Side-chain swaps in a minibinder against a YozE SAM-like domain-containing protein

The target was a YozE SAM-like domain-containing protein, possibly represented here by a single domain. Its site was a mostly helical surface running to the C-terminus of the chain shown, and the binder was a 70-residue minibinder with three helices.

Target sequence: MGYTIGYKEVIKLKKTPALSFYEWLVLFRGVDRPIGDLAQDALRDPDFPKHKNFEEIRDHLQAKHASQEALKTLDDSYVYYKLDELL

Starting binder sequence: SKPLPPAHKRLGYQIADLLIALGYSPDEIIAILKKIVSEFKENEHDPEKNAELHKKYENFRDELIAKVNQ

Backbone model:
């Protein structure tokens, strides 16, 4: 008699949907690093363009007068987000 | 597709960190790393070619380290 334990494990191992940049970024809330501050700022911003591409998100932060440190953190975070997809 | 082996992942993150430090843009860094990953995946079933590629990109990383330290 066959058992379905392996089947249920395979279902759980199916790929989760790829996270958007916003969904990935907010996972870092509470981290004591610049990315954690950026994540918290994104969560506190009711107008954050959660579904837009990176360039549009960057334009939004500039329009909100984000510091140069925040924009650098955004740029670096986007690199790591894409590497997480590639590697 | 499949994740890279741990050693290739570590090398990719090292190169990314160095390119960031050297002031490359996000688009430039991503293009460079996509090329590196593509080469490893194209040759994943050829151990000799993979070893050559790994050494090639270790040398590239070392060149970047030298530039960062100047």
């Amino acid at each position: 008699m066959g058992y379905t334990i392996g089947y249920k494990e395979v279902i759980k191992l199916k790929k989760t949907p790829a996270l958007s940049f916003y969904e990935w970024l907010v996972l870092f809330r509470g981290v004591d690093r610049p990315i954690g501050d950026l994540a918290q700022d994104a969560l506190r911003d009711p107008d954050f363009p959660k579904h837009k591409n990176f360039e549009e998100i960057r334009d939004h932060l500039q329009a909100k007068h984000a510091s140069q440190e925040a924009l650098k953190t955004l740029d670096d975070s986007y690199v790591y987000y894409k590497l997480d997809e590639l590697l | 597709s499949k994740p890279l082996p741990p050693a290739h992942k570590r090398l990719g993150y090292q190169i990314a960190d160095l390119l960031i430090a050297l002031g490359y843009s996000p688009d430039e860094i991503i293009a460079i790393l996509k090329k590196i990953v593509s080469e490893f995946k194209e040759n994943e079933h050829d151990p000799e070619k993979n070893a050559e590629l790994h050494k090639k990109y270790e040398n590239f990383r070392d060149e970047l380290i030298a530039k960062v330290n100047q």

The site included target F54 and E55, helical residues from K72 to L86, and the terminal loop residue L87. At the start, binder helix 1 met target V79, Y80, L83 and L87, while helix 2 lay along target residues from D75 to L86. All structures were predicted, and all binding outcomes were computed from them rather than measured. Each round applied one or more swaps to the best design so far, termed the reference, and swaps always denote binder residues.

Round 1. Y13A, in helix 1, was predicted to bind worse than the starting design. The tyrosine had rested against target Y80, L83 and L87, whereas alanine only grazed target Y3 and L87. Binder L33 also shifted from target L83 to L86, and binder P26 lost target V79. Reduced coverage of this hydrophobic surface may have contributed in this particular design, although packing changed beyond the swapped residue too.

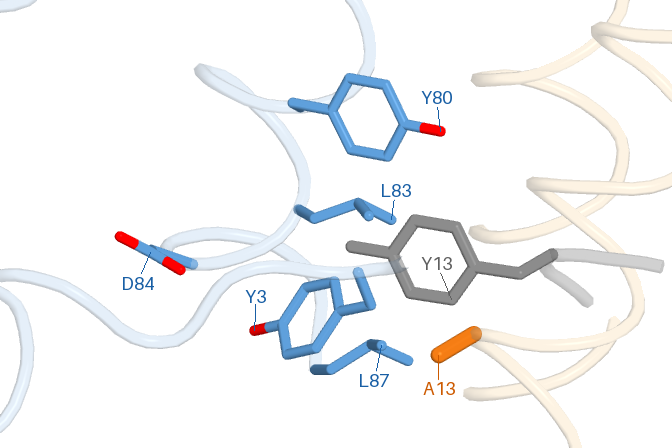
Y13A near target Y3, Y80, L83, D84 and L87, with the old side chain in gray, the new one in orange and target residues in blue. Each close-up shows one of several predicted models, with close polar atoms joined by dashes; the text goes by what most predictions agree on, which may be fewer bonds.

Round 2. Y13R/L33E, spanning helices 1 and 2, gave a predicted loss. Arginine exchanged the tyrosine's packing for a salt bridge with target D84. Glutamate still lay against target L83, as leucine had, and binder V37 picked up target L86. Placing a carboxylate beside a nonpolar side chain can be costly, but the effects of the two swaps could not be separated.

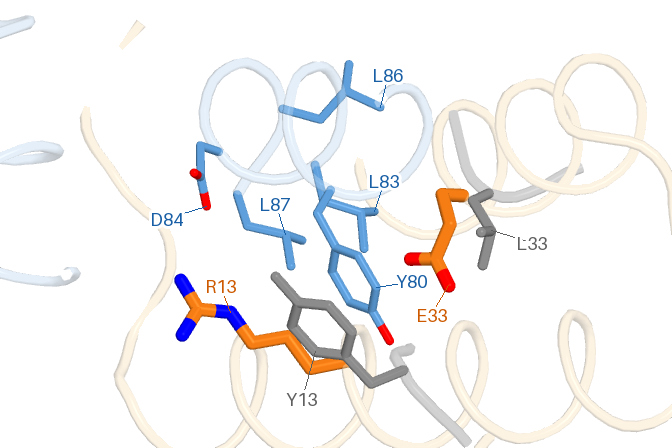
Y13R/L33E with target Y80, L83, D84, L86 and L87.

Round 3. P26K/E58Q was predicted to bind better and became the reference. At the start of helix 2, proline had contacted target D75 and V79. Lysine lay along target F54, D75 and Y78 and formed a salt bridge with target E55. Binder I30, V37 and V68 also gained contacts with target V79, L86 and M1, respectively. Position 58, in helix 3, had no persistent target contact in either form. Lysine was the likelier source of the gain, since its aliphatic stem suits aromatic neighbours and its charged tip suits a glutamate, but it was not tested without E58Q.

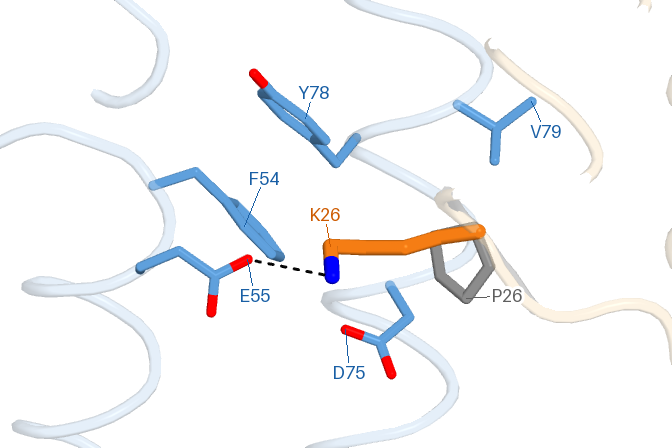
P26K with target F54, E55, D75, Y78 and V79, the old binder superposed on the new pose.

Round 4. A21K/K26A produced a large predicted loss. Alanine at position 26 gave up the salt bridge to target E55 and the packing against F54 and Y78, only brushing D75 and V79. In helix 1, binder A21 had touched target M1, but lysine there found no stable partner. Binder L4 traded its packing against target L87 for a backbone hydrogen bond, and binder I30 and V68 lost target V79 and M1. Shortening residue 26 was a plausible cause, though A21K may have shared in it.

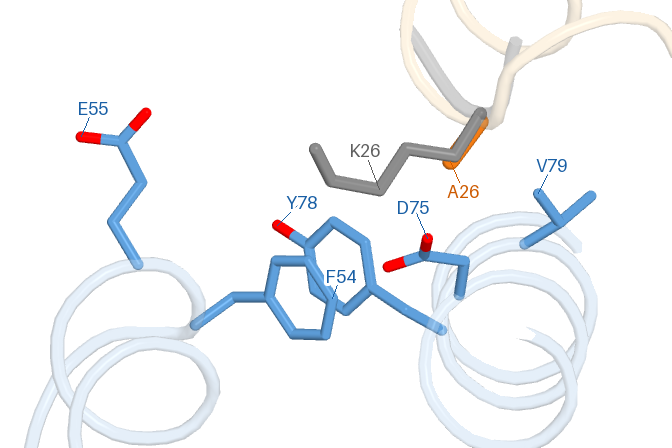
K26A with target F54, E55, D75, Y78 and V79.

Round 5. L33V, in helix 2, was predicted to be neutral, and the reference was kept. Valine retained leucine's contact with target L83 and also met L86 and L87, while binder A16 gained target L83. Against this, binder L4, Y13 and I30 lost their packing with target L87, Y80 and V79, respectively. A smaller aliphatic residue apparently suited these leucines too, with the rearranged contacts roughly balancing out.

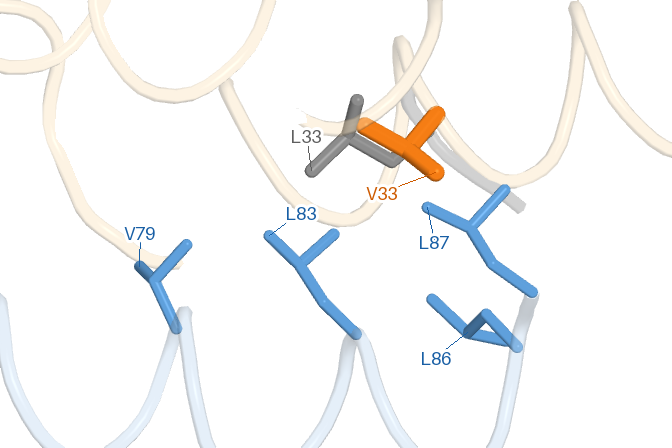
L33V with target V79, L83, L86 and L87.

Round 6. I20F, in helix 1, was predicted to bind far worse. Isoleucine had sat against target D76 and Y80, but the phenylalanine variant could not be placed reliably on the target, so its contacts were unknown. The position may depend on the compact, branched shape of isoleucine, which a rigid ring would not reproduce.

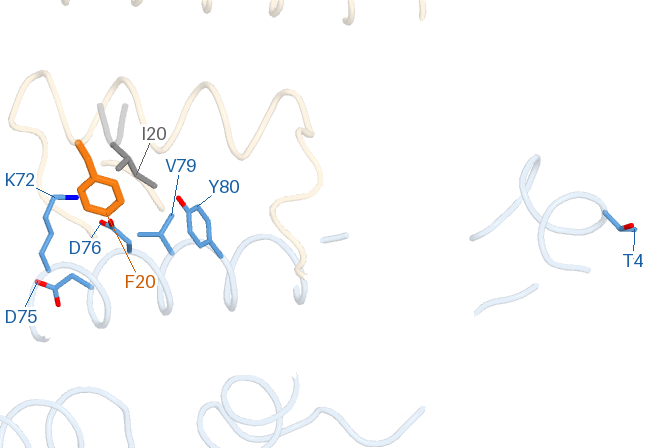
I20F with target T4, K72, D75, D76, V79 and Y80.

Round 7. I20M was predicted to be strongly deleterious. Methionine kept the contacts with target D76 and Y80 and added V79, while binder I30 lost target V79 and binder L4 gained a backbone hydrogen bond to target L87. These modest changes did not explain the size of the loss. Together with round 6, the result suggested that side-chain shape mattered here and that hydrophobicity alone was insufficient.

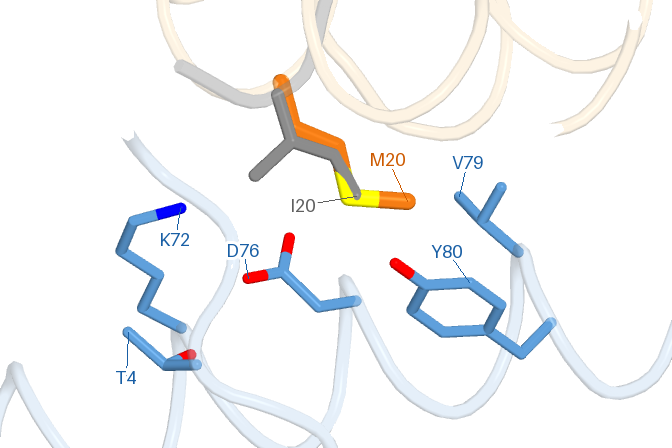
I20M with target T4, K72, D76, V79 and Y80.

Round 8. L33F/V68I led to a large predicted loss. In the reference, binder L33 in helix 2 had contacted target L83, and binder V68 in helix 3 had contacted target M1. The variant yielded no trustworthy arrangement of the complex. An aromatic ring may have been too bulky for a position that accepted leucine and valine, but a contribution from V68I could not be excluded.

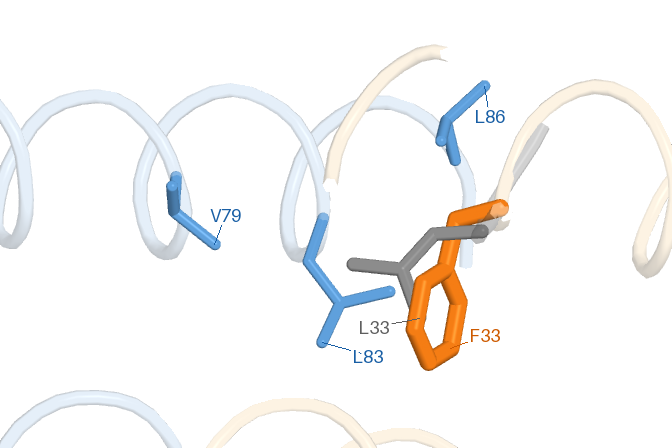
L33F with target V79, L83 and L86, the variant superposed on the earlier design's pose.

Round 9. P3E/D17A was predicted to bind much worse. Binder D17, in helix 1, had been hydrogen-bonded to target Y80. Alanine could not form that bond, and the binder adopted a different pose in which A17 skimmed target F28. Position 3, in the N-terminal loop, made only glancing contact with target L87 as either proline or glutamate. The hydrogen bond may have helped to orient helix 1, although D17A was not tested alone.

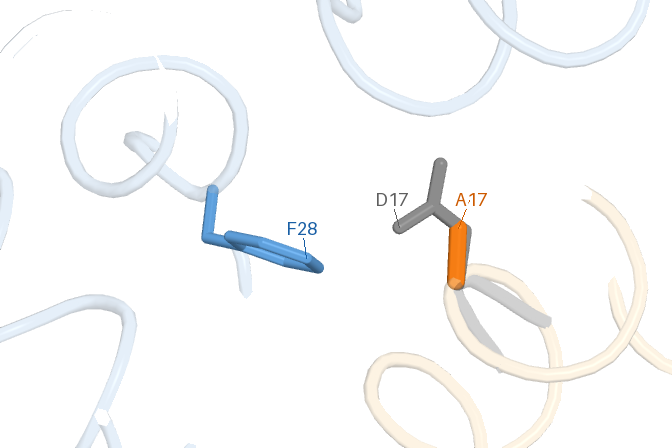
D17A with target F28, the old binder superposed on the new pose.

Round 10. Y13F was predicted to be deleterious. Phenylalanine contacted the same target residues that tyrosine did in the reference, namely Y7, V10, Y80, L83 and L87. The only contact lost was a distant one, between binder V68 and target M1. The swap removed just a hydroxyl group with no identified hydrogen bond to the target, so the contacts offered no clear explanation.

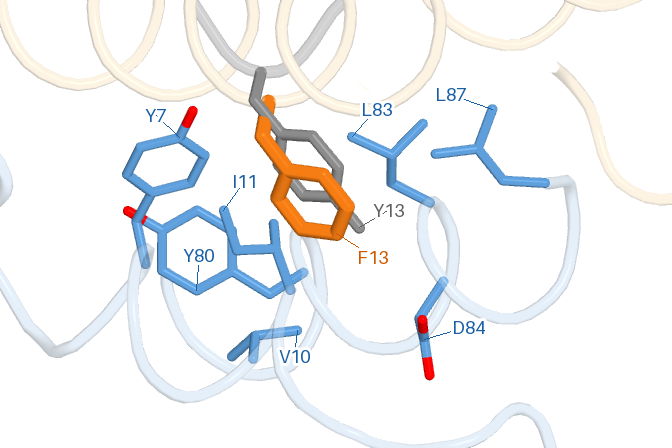
Y13F with target Y7, V10, I11, Y80, L83, D84 and L87.

Round 11. G12L, in helix 1, brought a predicted gain and became the reference, carrying P26K/E58Q with it. Glycine had scarcely reached target L83, whereas leucine packed against it. The contact between binder V68 and target M1 disappeared, suggesting that it was dispensable. Leucine probably filled space beside a hydrophobic target residue, and it may also have steadied the helix, since it favors helical structure more than glycine does.

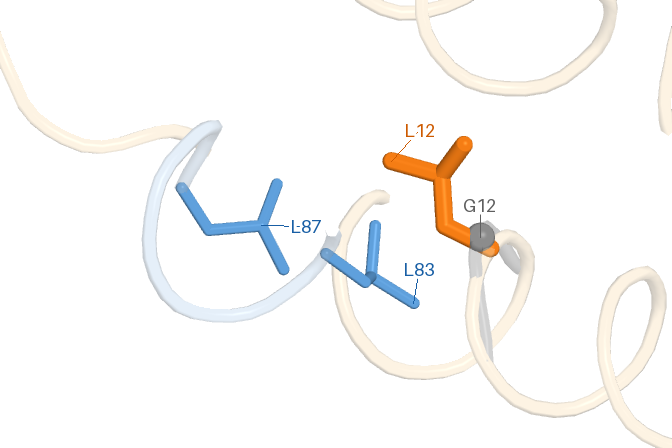
G12L with target L83 and L87.

Round 12. With L4V/L12W, the predicted loss was large. In the N-terminal loop, valine barely reached target L87, which binder L4 had packed against. Tryptophan at position 12 kept target L83 and extended to L87, so its wider reach did not make the pair favorable. An oversized ring, the shorter loop side chain or both could have been responsible.

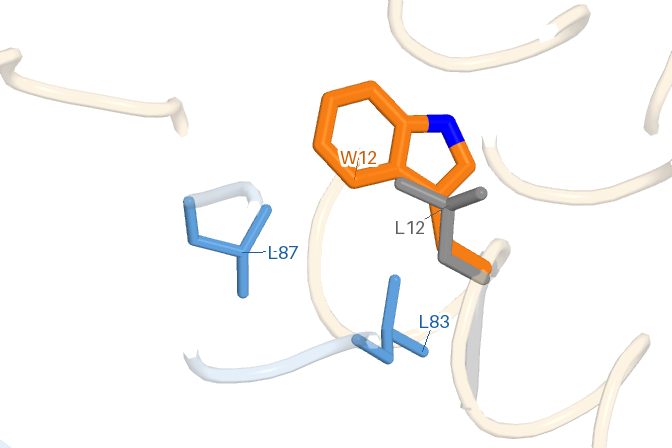
L12W with target L83 and L87, the old binder superposed on the new pose.

Round 13. Y13R left predicted binding about the same, and the reference stood. Arginine gave up the tyrosine's packing against target Y80, L83 and L87, retaining only light contact with the two leucines. Binder L12 also lost target L83, and the salt bridge to target D84 seen in round 2 was absent. The contacts did not explain this tolerance. It did show that an aromatic residue at position 13 was not essential to the prediction in this reference, which differed from those used for the earlier swaps there.

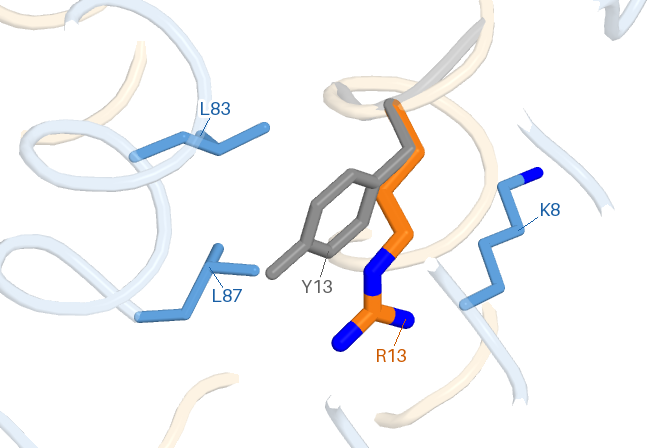
Y13R with target K8, L83 and L87, the old binder superposed on the new pose.

Round 14. L12K/K34F was predicted to be severely deleterious. Binder L12 had contacted target L83, and binder K34, in helix 2, had lain against target L86. No dependable model of the variant complex emerged. The pair put a charge at a hydrophobic contact and replaced a flexible side chain with a rigid ring, and either change could have disturbed the fit.

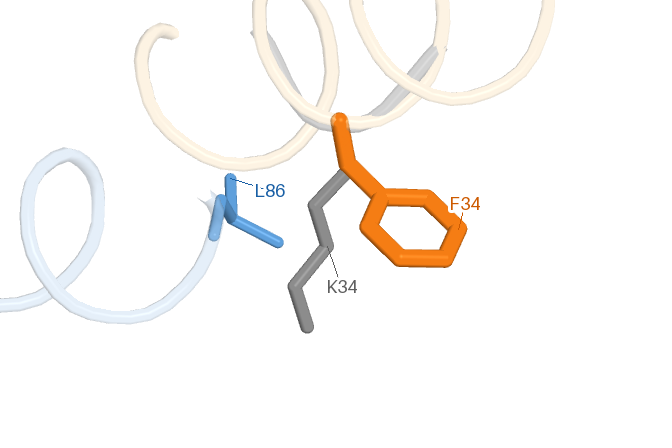
K34F with target L86, the variant superposed on the earlier design's pose.

Round 15. K26N was predicted to bind worse. Asparagine formed a hydrogen bond to the backbone of target D75 and packed against D75 and V79, but it lost target F54, Y78 and the salt bridge to E55. Binder I30 also lost target V79. This single swap supported the inference from rounds 3 and 4 that position 26 benefited from the length and positive charge of lysine, although it did not separate those two properties.

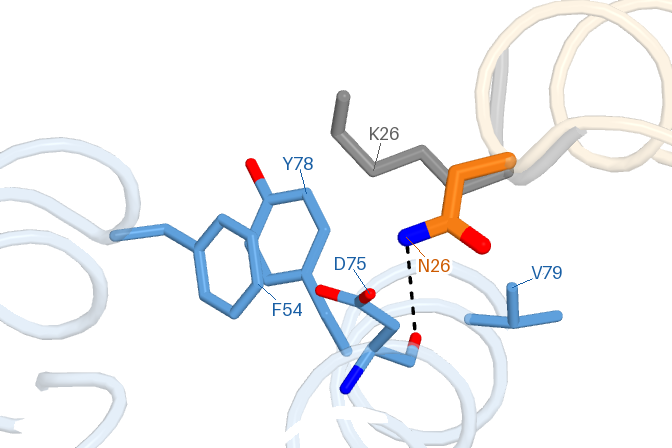
K26N with target F54, D75, Y78 and V79, the old binder superposed on the new pose.

Round 16. A large predicted loss followed L33R. Leucine had rested against target L83, while the arginine variant had no credible modelled position on the target. A long, charged side chain was probably hard to accommodate among the target's leucines. That reading agreed with the tolerance of valine and with the predicted losses for the pairs containing glutamate or phenylalanine here.

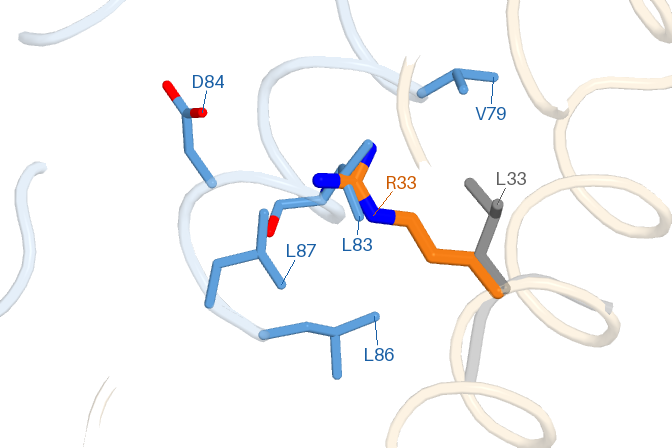
L33R with target V79, L83, D84, L86 and L87, the variant superposed on the earlier design's pose.

Round 17. A16W/K34G was predicted to bind far worse. Binder A16, in helix 1, had been in slight contact with target V79, Y80 and L83, and binder K34 had packed against target L86. The variant's placement was too uncertain to assign contacts. Tryptophan may have crowded the centre of the interface, while glycine removed a contacting side chain and may have loosened helix 2. Neither effect was isolated.

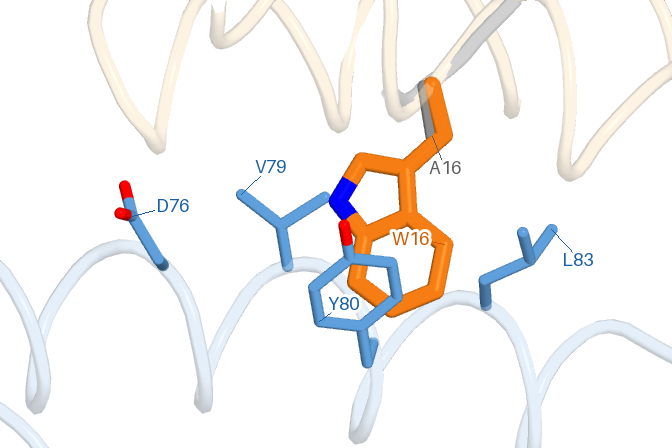
A16W with target D76, V79, Y80 and L83, the variant superposed on the earlier design's pose.

Round 18. K49I, in helix 3, was predicted to be neutral and was not carried forward. Neither lysine nor isoleucine made a lasting contact with the target. Exchanging a charge for a hydrophobic group presumably mattered little because the position lay away from the interface.

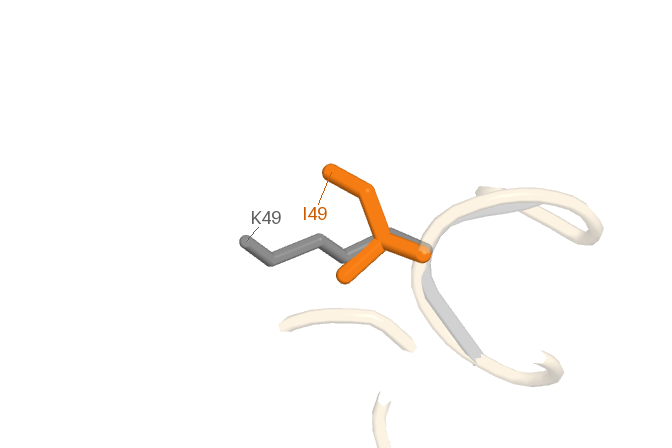
K49I, with the old binder superposed on the new pose and no target residue near enough to be drawn.

Round 19. V37M, in helix 2, resulted in a predicted loss. Valine had contacted target L86, and methionine kept that contact while also reaching L87. The added contact did not account for the outcome. One possibility was that ordering a longer, more flexible side chain cost more than the extra packing returned.

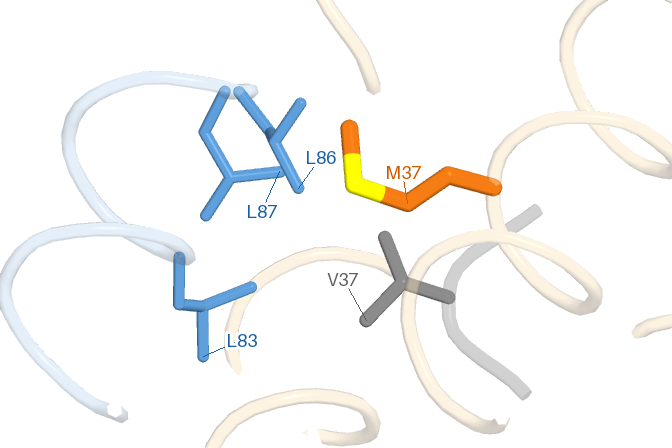
V37M with target L83, L86 and L87.

The best design overall was the reference from round 11, which carried G12L/P26K/E58Q. It showed a large predicted gain over the starting design, and its interface was modelled with confidence.

Final binder sequence: SKPLPPAHKRLLYQIADLLIALGYSKDEIIAILKKIVSEFKENEHDPEKNAELHKKYQNFRDELIAKVNQ

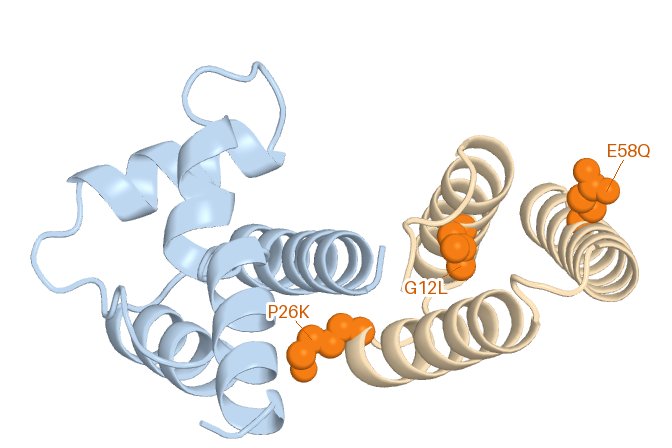
The whole final complex, with the target in pale blue, the binder in pale orange and the side chains that differ from the start as orange spheres.

The predictions favored a binder that covered the hydrophobic strip of target V79, Y80, L83, L86 and L87 with closely fitting side chains. On binder helix 1, they favored leucine at position 12 against target L83 and isoleucine at position 20 against target D76, V79 and Y80. Tyrosine at position 13 was preferred to alanine or phenylalanine, although arginine was tolerated in the design containing L12. Binder D17 supplied a hydrogen bond to target Y80 that appeared worth keeping, on the evidence of a paired swap.

On binder helix 2, the predictions favored lysine at position 26, stretching past target F54 and Y78 to pair with E55. Position 33 suited a compact aliphatic residue, leucine or valine, and position 37 suited valine better than methionine. The final model also placed binder I29 and I30 against target V79, binder L4 and K9 against target L87, and binder K34 and K41 at target L86, the latter through a hydrogen bond to its backbone. None of these six was tested individually.

The clearest changes to avoid, by prediction, were phenylalanine or methionine at binder position 20, arginine at 33 and a short side chain at 26. Large aromatic residues at binder positions 12, 16, 33 and 34 also accompanied large predicted losses, though always alongside a second swap. Throughout, the predictions favored side chains that matched the local shape and charge, and reaching more target residues was not sufficient by itself.